# Editing a minibinder against the glucose transporter subunit EIIB

The target is EIIB, the subunit of a bacterial glucose PTS transporter that passes phosphate to incoming sugar.

Target sequence: MGNTNNKYKKISQEIVNVIGEDNIDSATHCATRLRLSVTDRKKIDDEKIEEIDEVKGVFYTGGQYQIILGTGIVNNVYDEMSKMYDFENVTKEKMKENKQGRFQKALDC

Starting binder, a helical protein of 86 residues: SEEARQKRIEKYLAILDQWEVLKKQHPFSKKDIKKLDEMAEAIKQALKDPEIDMNEVKKAIHRILRLIKRSGVVEEADALKKILDQ

The site on the target combines an acidic helical patch (D46, E47, E50, E51) with strands bearing K56, F59, Y60, T61 and I68, and R41 lies nearby. None of these binders was made or assayed; all structures and outcomes are computed. Below, target residues are marked as such, and all others belong to the binder.

## E38D

Q: In helix 2, E38 rests against target K56. What does shortening it to aspartate do?

A: The mutant scores far above the start and becomes the running best. D38 keeps the contact and adds a salt bridge to target K56, probably because the shorter side chain places its carboxylate more favorably.

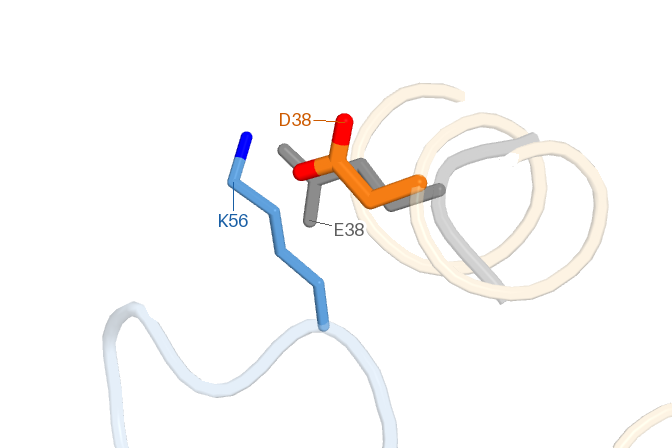
E38D beside target K56, with the old side chain gray, the new one orange and target residues blue. Only one of the repeated predictions is pictured each time, with dashes for its possible hydrogen bonds; the text goes by what most predictions agree on, which may be fewer bonds.

## D38W

Q: D38 now pairs with target K56. How does tryptophan fare in its place?

A: It is predicted to be severely damaging. W38 touches target T32, K56 and G70, but the salt bridge and two backbone hydrogen bonds elsewhere disappear. Extra packing apparently cannot replace them.

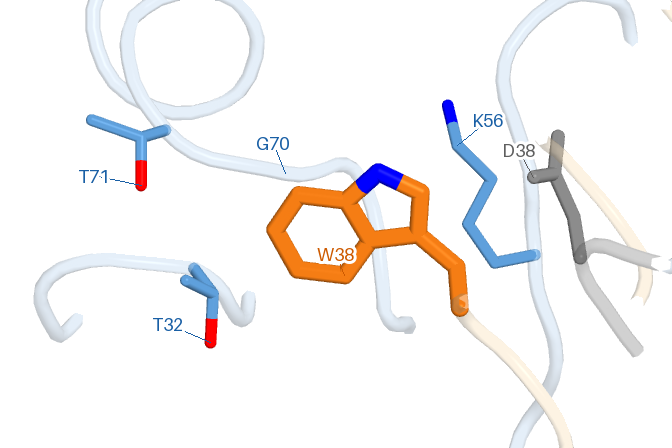
D38W with target T32, K56, G70 and T71.

## R63K

Q: R63 in helix 3 lies against target D46, E47 and E50, forming salt bridges with the first and last. What happens with lysine?

A: This mutant scores far below the running best. It cannot be placed reliably on the target, which suggests that arginine's broad guanidinium group matters beyond its charge.

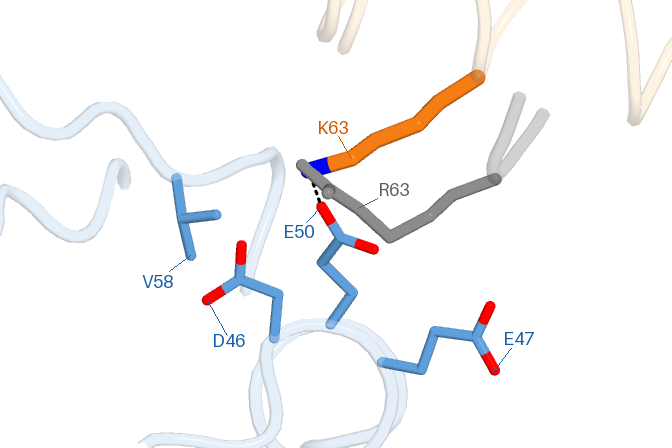
R63K with target D46, E47, E50 and V58.

## E56Q

Q: E56 in helix 3 pairs with target R41, sits near the like-charged target D46, and touches target Y60, hydrogen bonding to its backbone. What follows from neutral glutamine?

A: The edit is predicted to be damaging. Q56 retains the contacts with target Y60 and adds target F59, but the salt bridge goes, as do the hydrogen bonds from K35 to the target backbone. These losses likely outweigh any relief from repulsion.

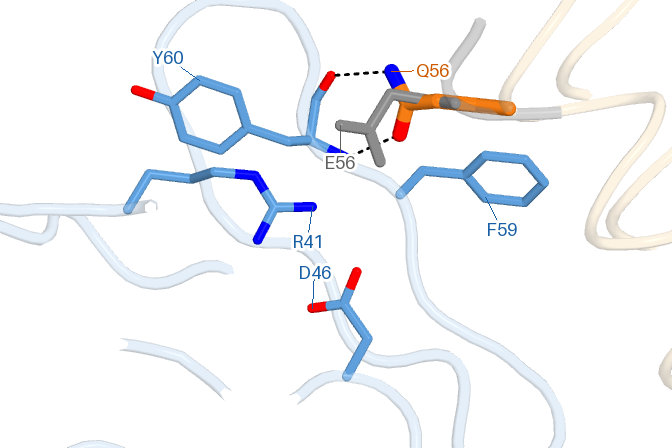
E56Q with target R41, D46, F59 and Y60.

## I43T/A46V/A60P

Q: A46 in helix 2 and A60 in helix 3 rest on target F59, which I43 in helix 2 only grazes. How does I43T/A46V/A60P compare?

A: It scores below the running best. Contacts with target F59 persist, while R63 loses its packing against target D46. Proline may strain helix 3, though no single edit can be blamed.

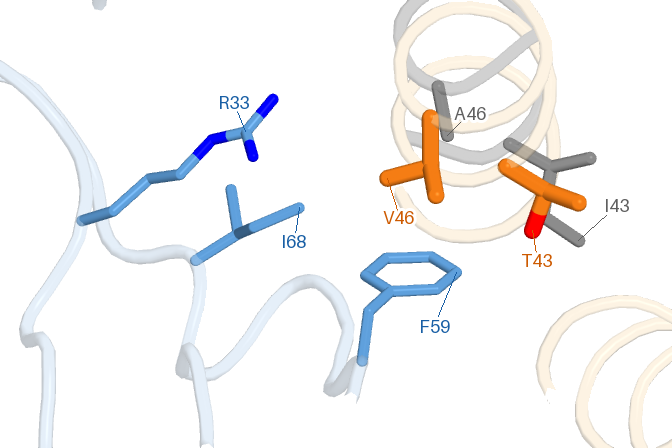
A46V and I43T with target R33, F59 and I68.

## I52Y

Q: The binder's loop residue I52 nestles against target F59 and T61. What does tyrosine do here?

A: The prediction is that it is highly damaging. Y52 keeps both contacts and hydrogen bonds to target R33 and Q66, yet E56 loses its bond to the backbone of target Y60. Fitting the large ring may disturb the neighboring interface.

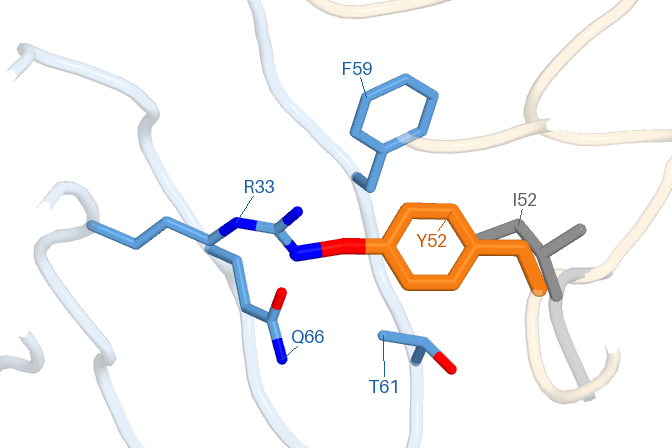
I52Y with target R33, F59, T61 and Q66.

## K35H/A42R/A46F

Q: Along helix 2, K35 hydrogen bonds to the backbone of target E50, I52 and V55; A42 brushes target K56, F59 and I68; and A46 meets target F59. What comes of K35H/A42R/A46F?

A: The combination scores far below the running best, and no dependable binding arrangement emerges. Losing lysine's hydrogen bonds and crowding the two alanine sites are both plausible causes.

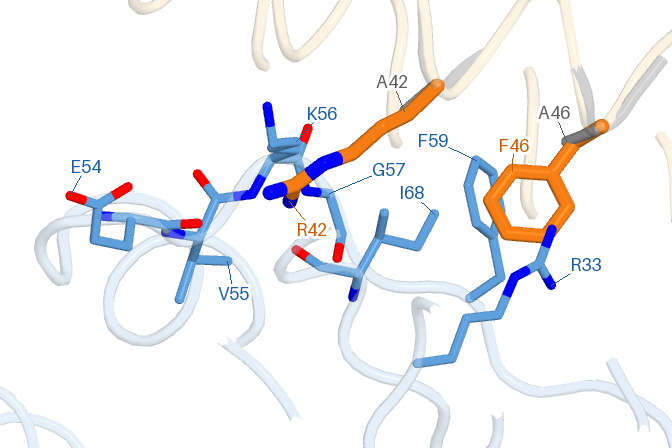
A42R and A46F, overlaid on the earlier design's pose, near target K56, G57, F59 and I68.

## E56R

Q: E56 has an opposite charge nearby in target R41 and a like charge in target D46. What if it becomes arginine?

A: Reversing the charge is predicted to be damaging. R56 forms salt bridges with target D46 and E50, but the binder shifts, and the link to target R41 and two K35 hydrogen bonds are lost. The new pairs seem to draw the binder into a poorer position.

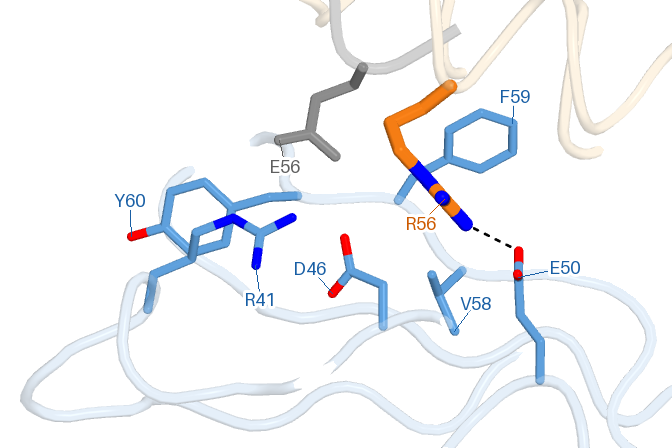
E56R with target R41, D46, E50 and F59.

## D38E/R66K/K82D

Q: D38 pairs with target K56, R66 in helix 3 pairs with target E47, and K82 in helix 4 has no lasting target contact. Where does D38E/R66K/K82D rank?

A: It scores below the running best. Both salt bridges survive, so the contacts explain little. Glutamate's earlier showing at position 38 makes that edit a suspect, but the others may contribute.

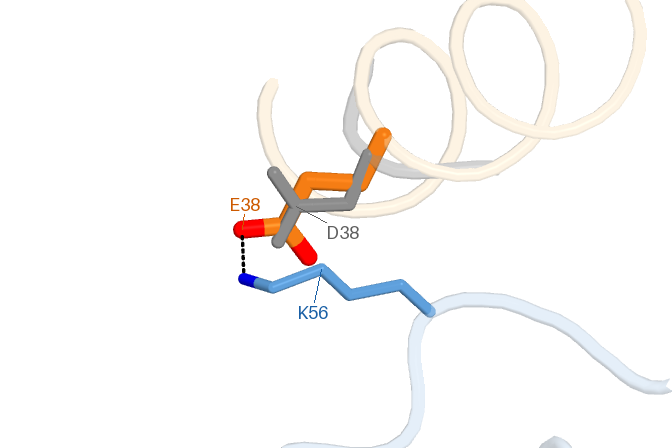
D38E with target K56.

## R63N

Q: R63 spans target D46, E47 and E50. What is the effect of asparagine?

A: A strongly damaging effect is predicted. N63 reaches only target E50, through packing and a hydrogen bond, and D38 and R70 each lose a salt bridge. A short, neutral side chain seems unable to hold this acidic patch.

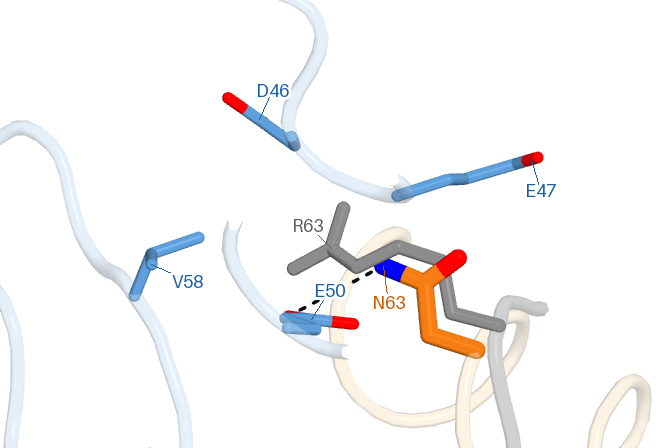
R63N with target D46, E47, E50 and V58.

## I52K

Q: The binder's I52 offers a hydrocarbon surface to target F59 and T61. How does lysine compare?

A: Lysine scores far below isoleucine, and the model leaves the binder's position uncertain. A positive charge may be costly against the ring of target F59 and close to target R33.

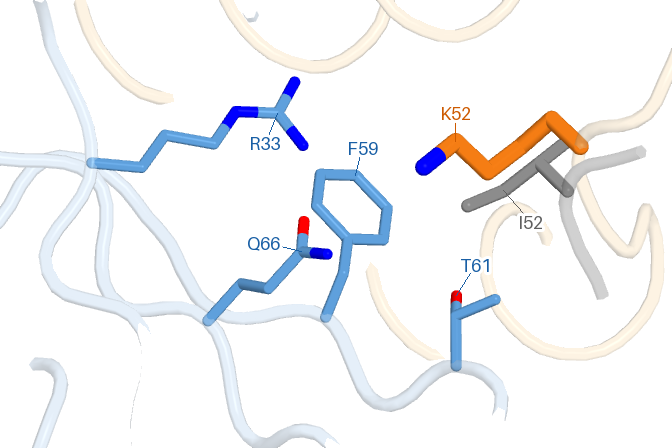
I52K with target R33, F59, T61 and Q66.

## E56V

Q: E56 makes polar bonds to target R41 and the backbone of target Y60. What does valine bring?

A: It is predicted to be very damaging, with no trustworthy model of the complex. Valine's side chain can make neither bond, which may explain a larger drop than with the polar glutamine or arginine.

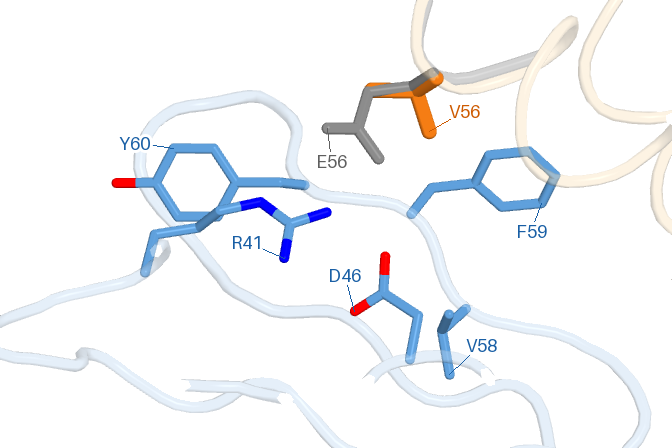
E56V, overlaid on the earlier design's pose, with target R41, D46 and Y60.

## M39R/I52M/M54L

Q: M39 in helix 2 skims target E50 and K56, the binder's I52 contacts target F59 and T61, and M54 in helix 3 has no persistent target partner. How does M39R/I52M/M54L fare?

A: The mutant is predicted to be advantageous, and all three edits enter the running best. R39 forms a salt bridge with target E50, M52 preserves the loop's contacts, L54 stays off the interface, and I43 settles against target F59. The new charge pair is a plausible cause, though it is never tested alone.

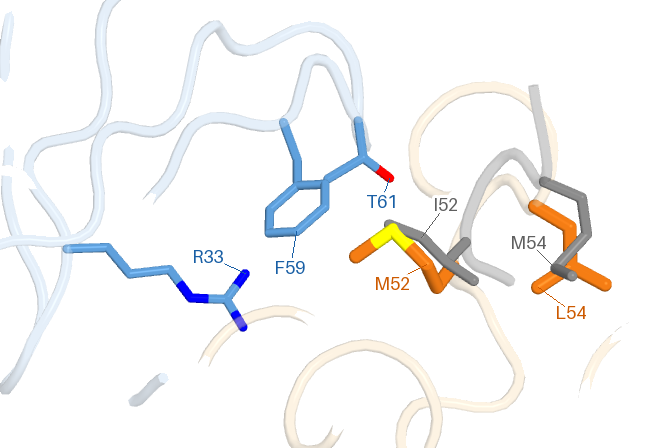
I52M and M54L with target R33, F59 and T61.

## R63K alongside R39

Q: R63 still bridges target D46 and E50, and now also hydrogen bonds to the backbone of target V58. What does lysine do in this setting?

A: Again it scores far below the running best. K63 holds only target E50, and K35 loses two hydrogen bonds. This supports the idea that arginine's shape lets it engage two acids at once.

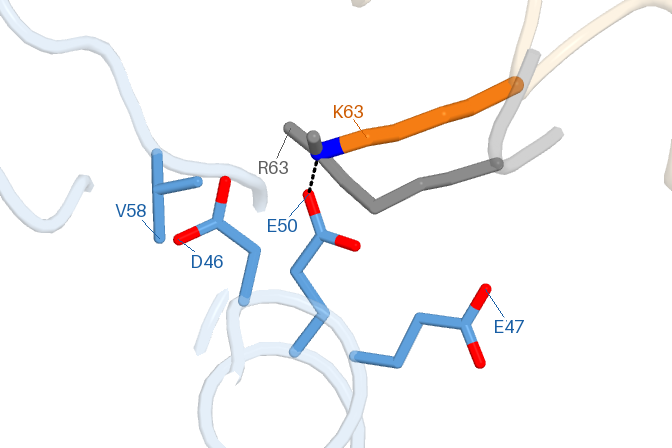
R63K with target D46, E47, E50 and V58.

## I43S

Q: I43 now leans on target F59. What happens when it becomes serine?

A: The edit is predicted to be advantageous and joins the running best. S43 has only a glancing contact with target F59, R66 gains packing against target E47, and R63 loses its bond to target V58. These changes offer no clear explanation.

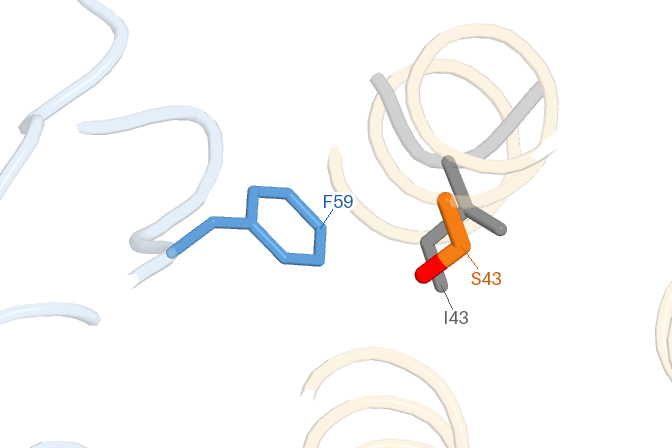
I43S with target F59.

## A42F/M52N/E56Q

Q: A42 lightly brushes target K56, G57, F59 and I68; M52 covers target F59 and T61; and E56 bonds to target R41 and Y60. What is the result of A42F/M52N/E56Q?

A: The set is predicted to be tolerated, scoring about level with the running best, and is not carried forward. F42 lies against target G57 and I68, N52 keeps only target F59, and Q56 gives up the salt bridge. Since E56Q alone scores lower in an earlier background, the new aromatic packing may be compensating.

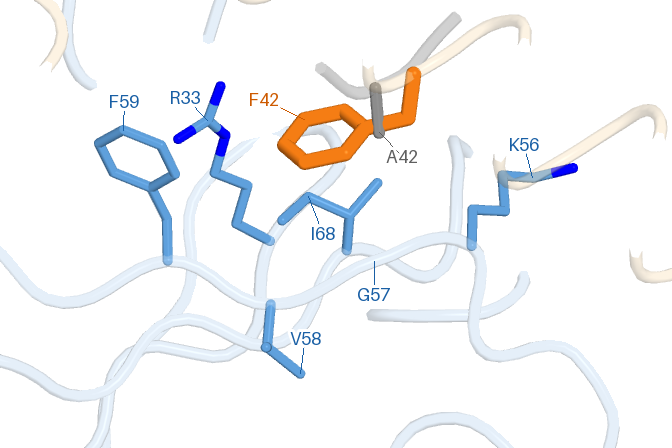
A42F with target K56, G57, F59 and I68.

## E38D/M39R/I43S/I52M/M54L

These five edits give the best design overall, which scores far above the start and has a confidently predicted interface.

Final sequence: SEEARQKRIEKYLAILDQWEVLKKQHPFSKKDIKKLDDRAEASKQALKDPEMDLNEVKKAIHRILRLIKRSGVVEEADALKKILDQ

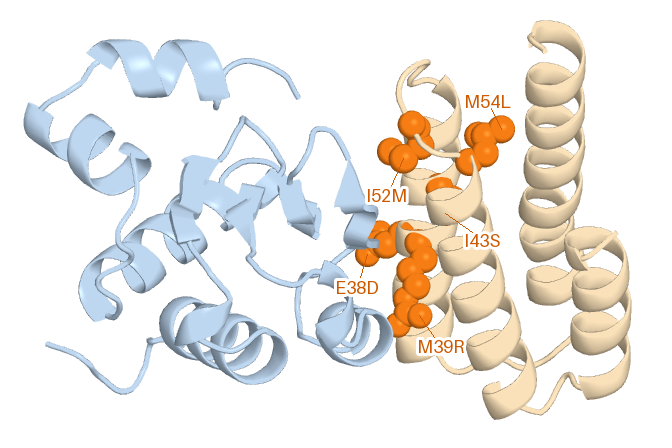
The final complex, with the target pale blue, the binder pale orange and side chains that differ from the start as orange spheres.

## What this target wants from a binder

The predictions favor arginines facing the target's acidic helix. R63 bridges target D46 and E50, supported by R39, R66 and R70. Acids suit the target's basic residues, with a short D38 for target K56 and E56 for target R41, while K35 and E56 also hydrogen bond to the target backbone.

Around target F59, the favored designs have modest side chains: alanine at 46 and 60, serine at 43, and methionine or isoleucine at 52.

The predictions argue against lysine or asparagine at 63, tryptophan at 38, tyrosine or lysine at 52, and replacing E56 on its own, especially with valine. Added contacts, as with W38, Y52 and R56, can still score lower when existing salt bridges or backbone hydrogen bonds are lost.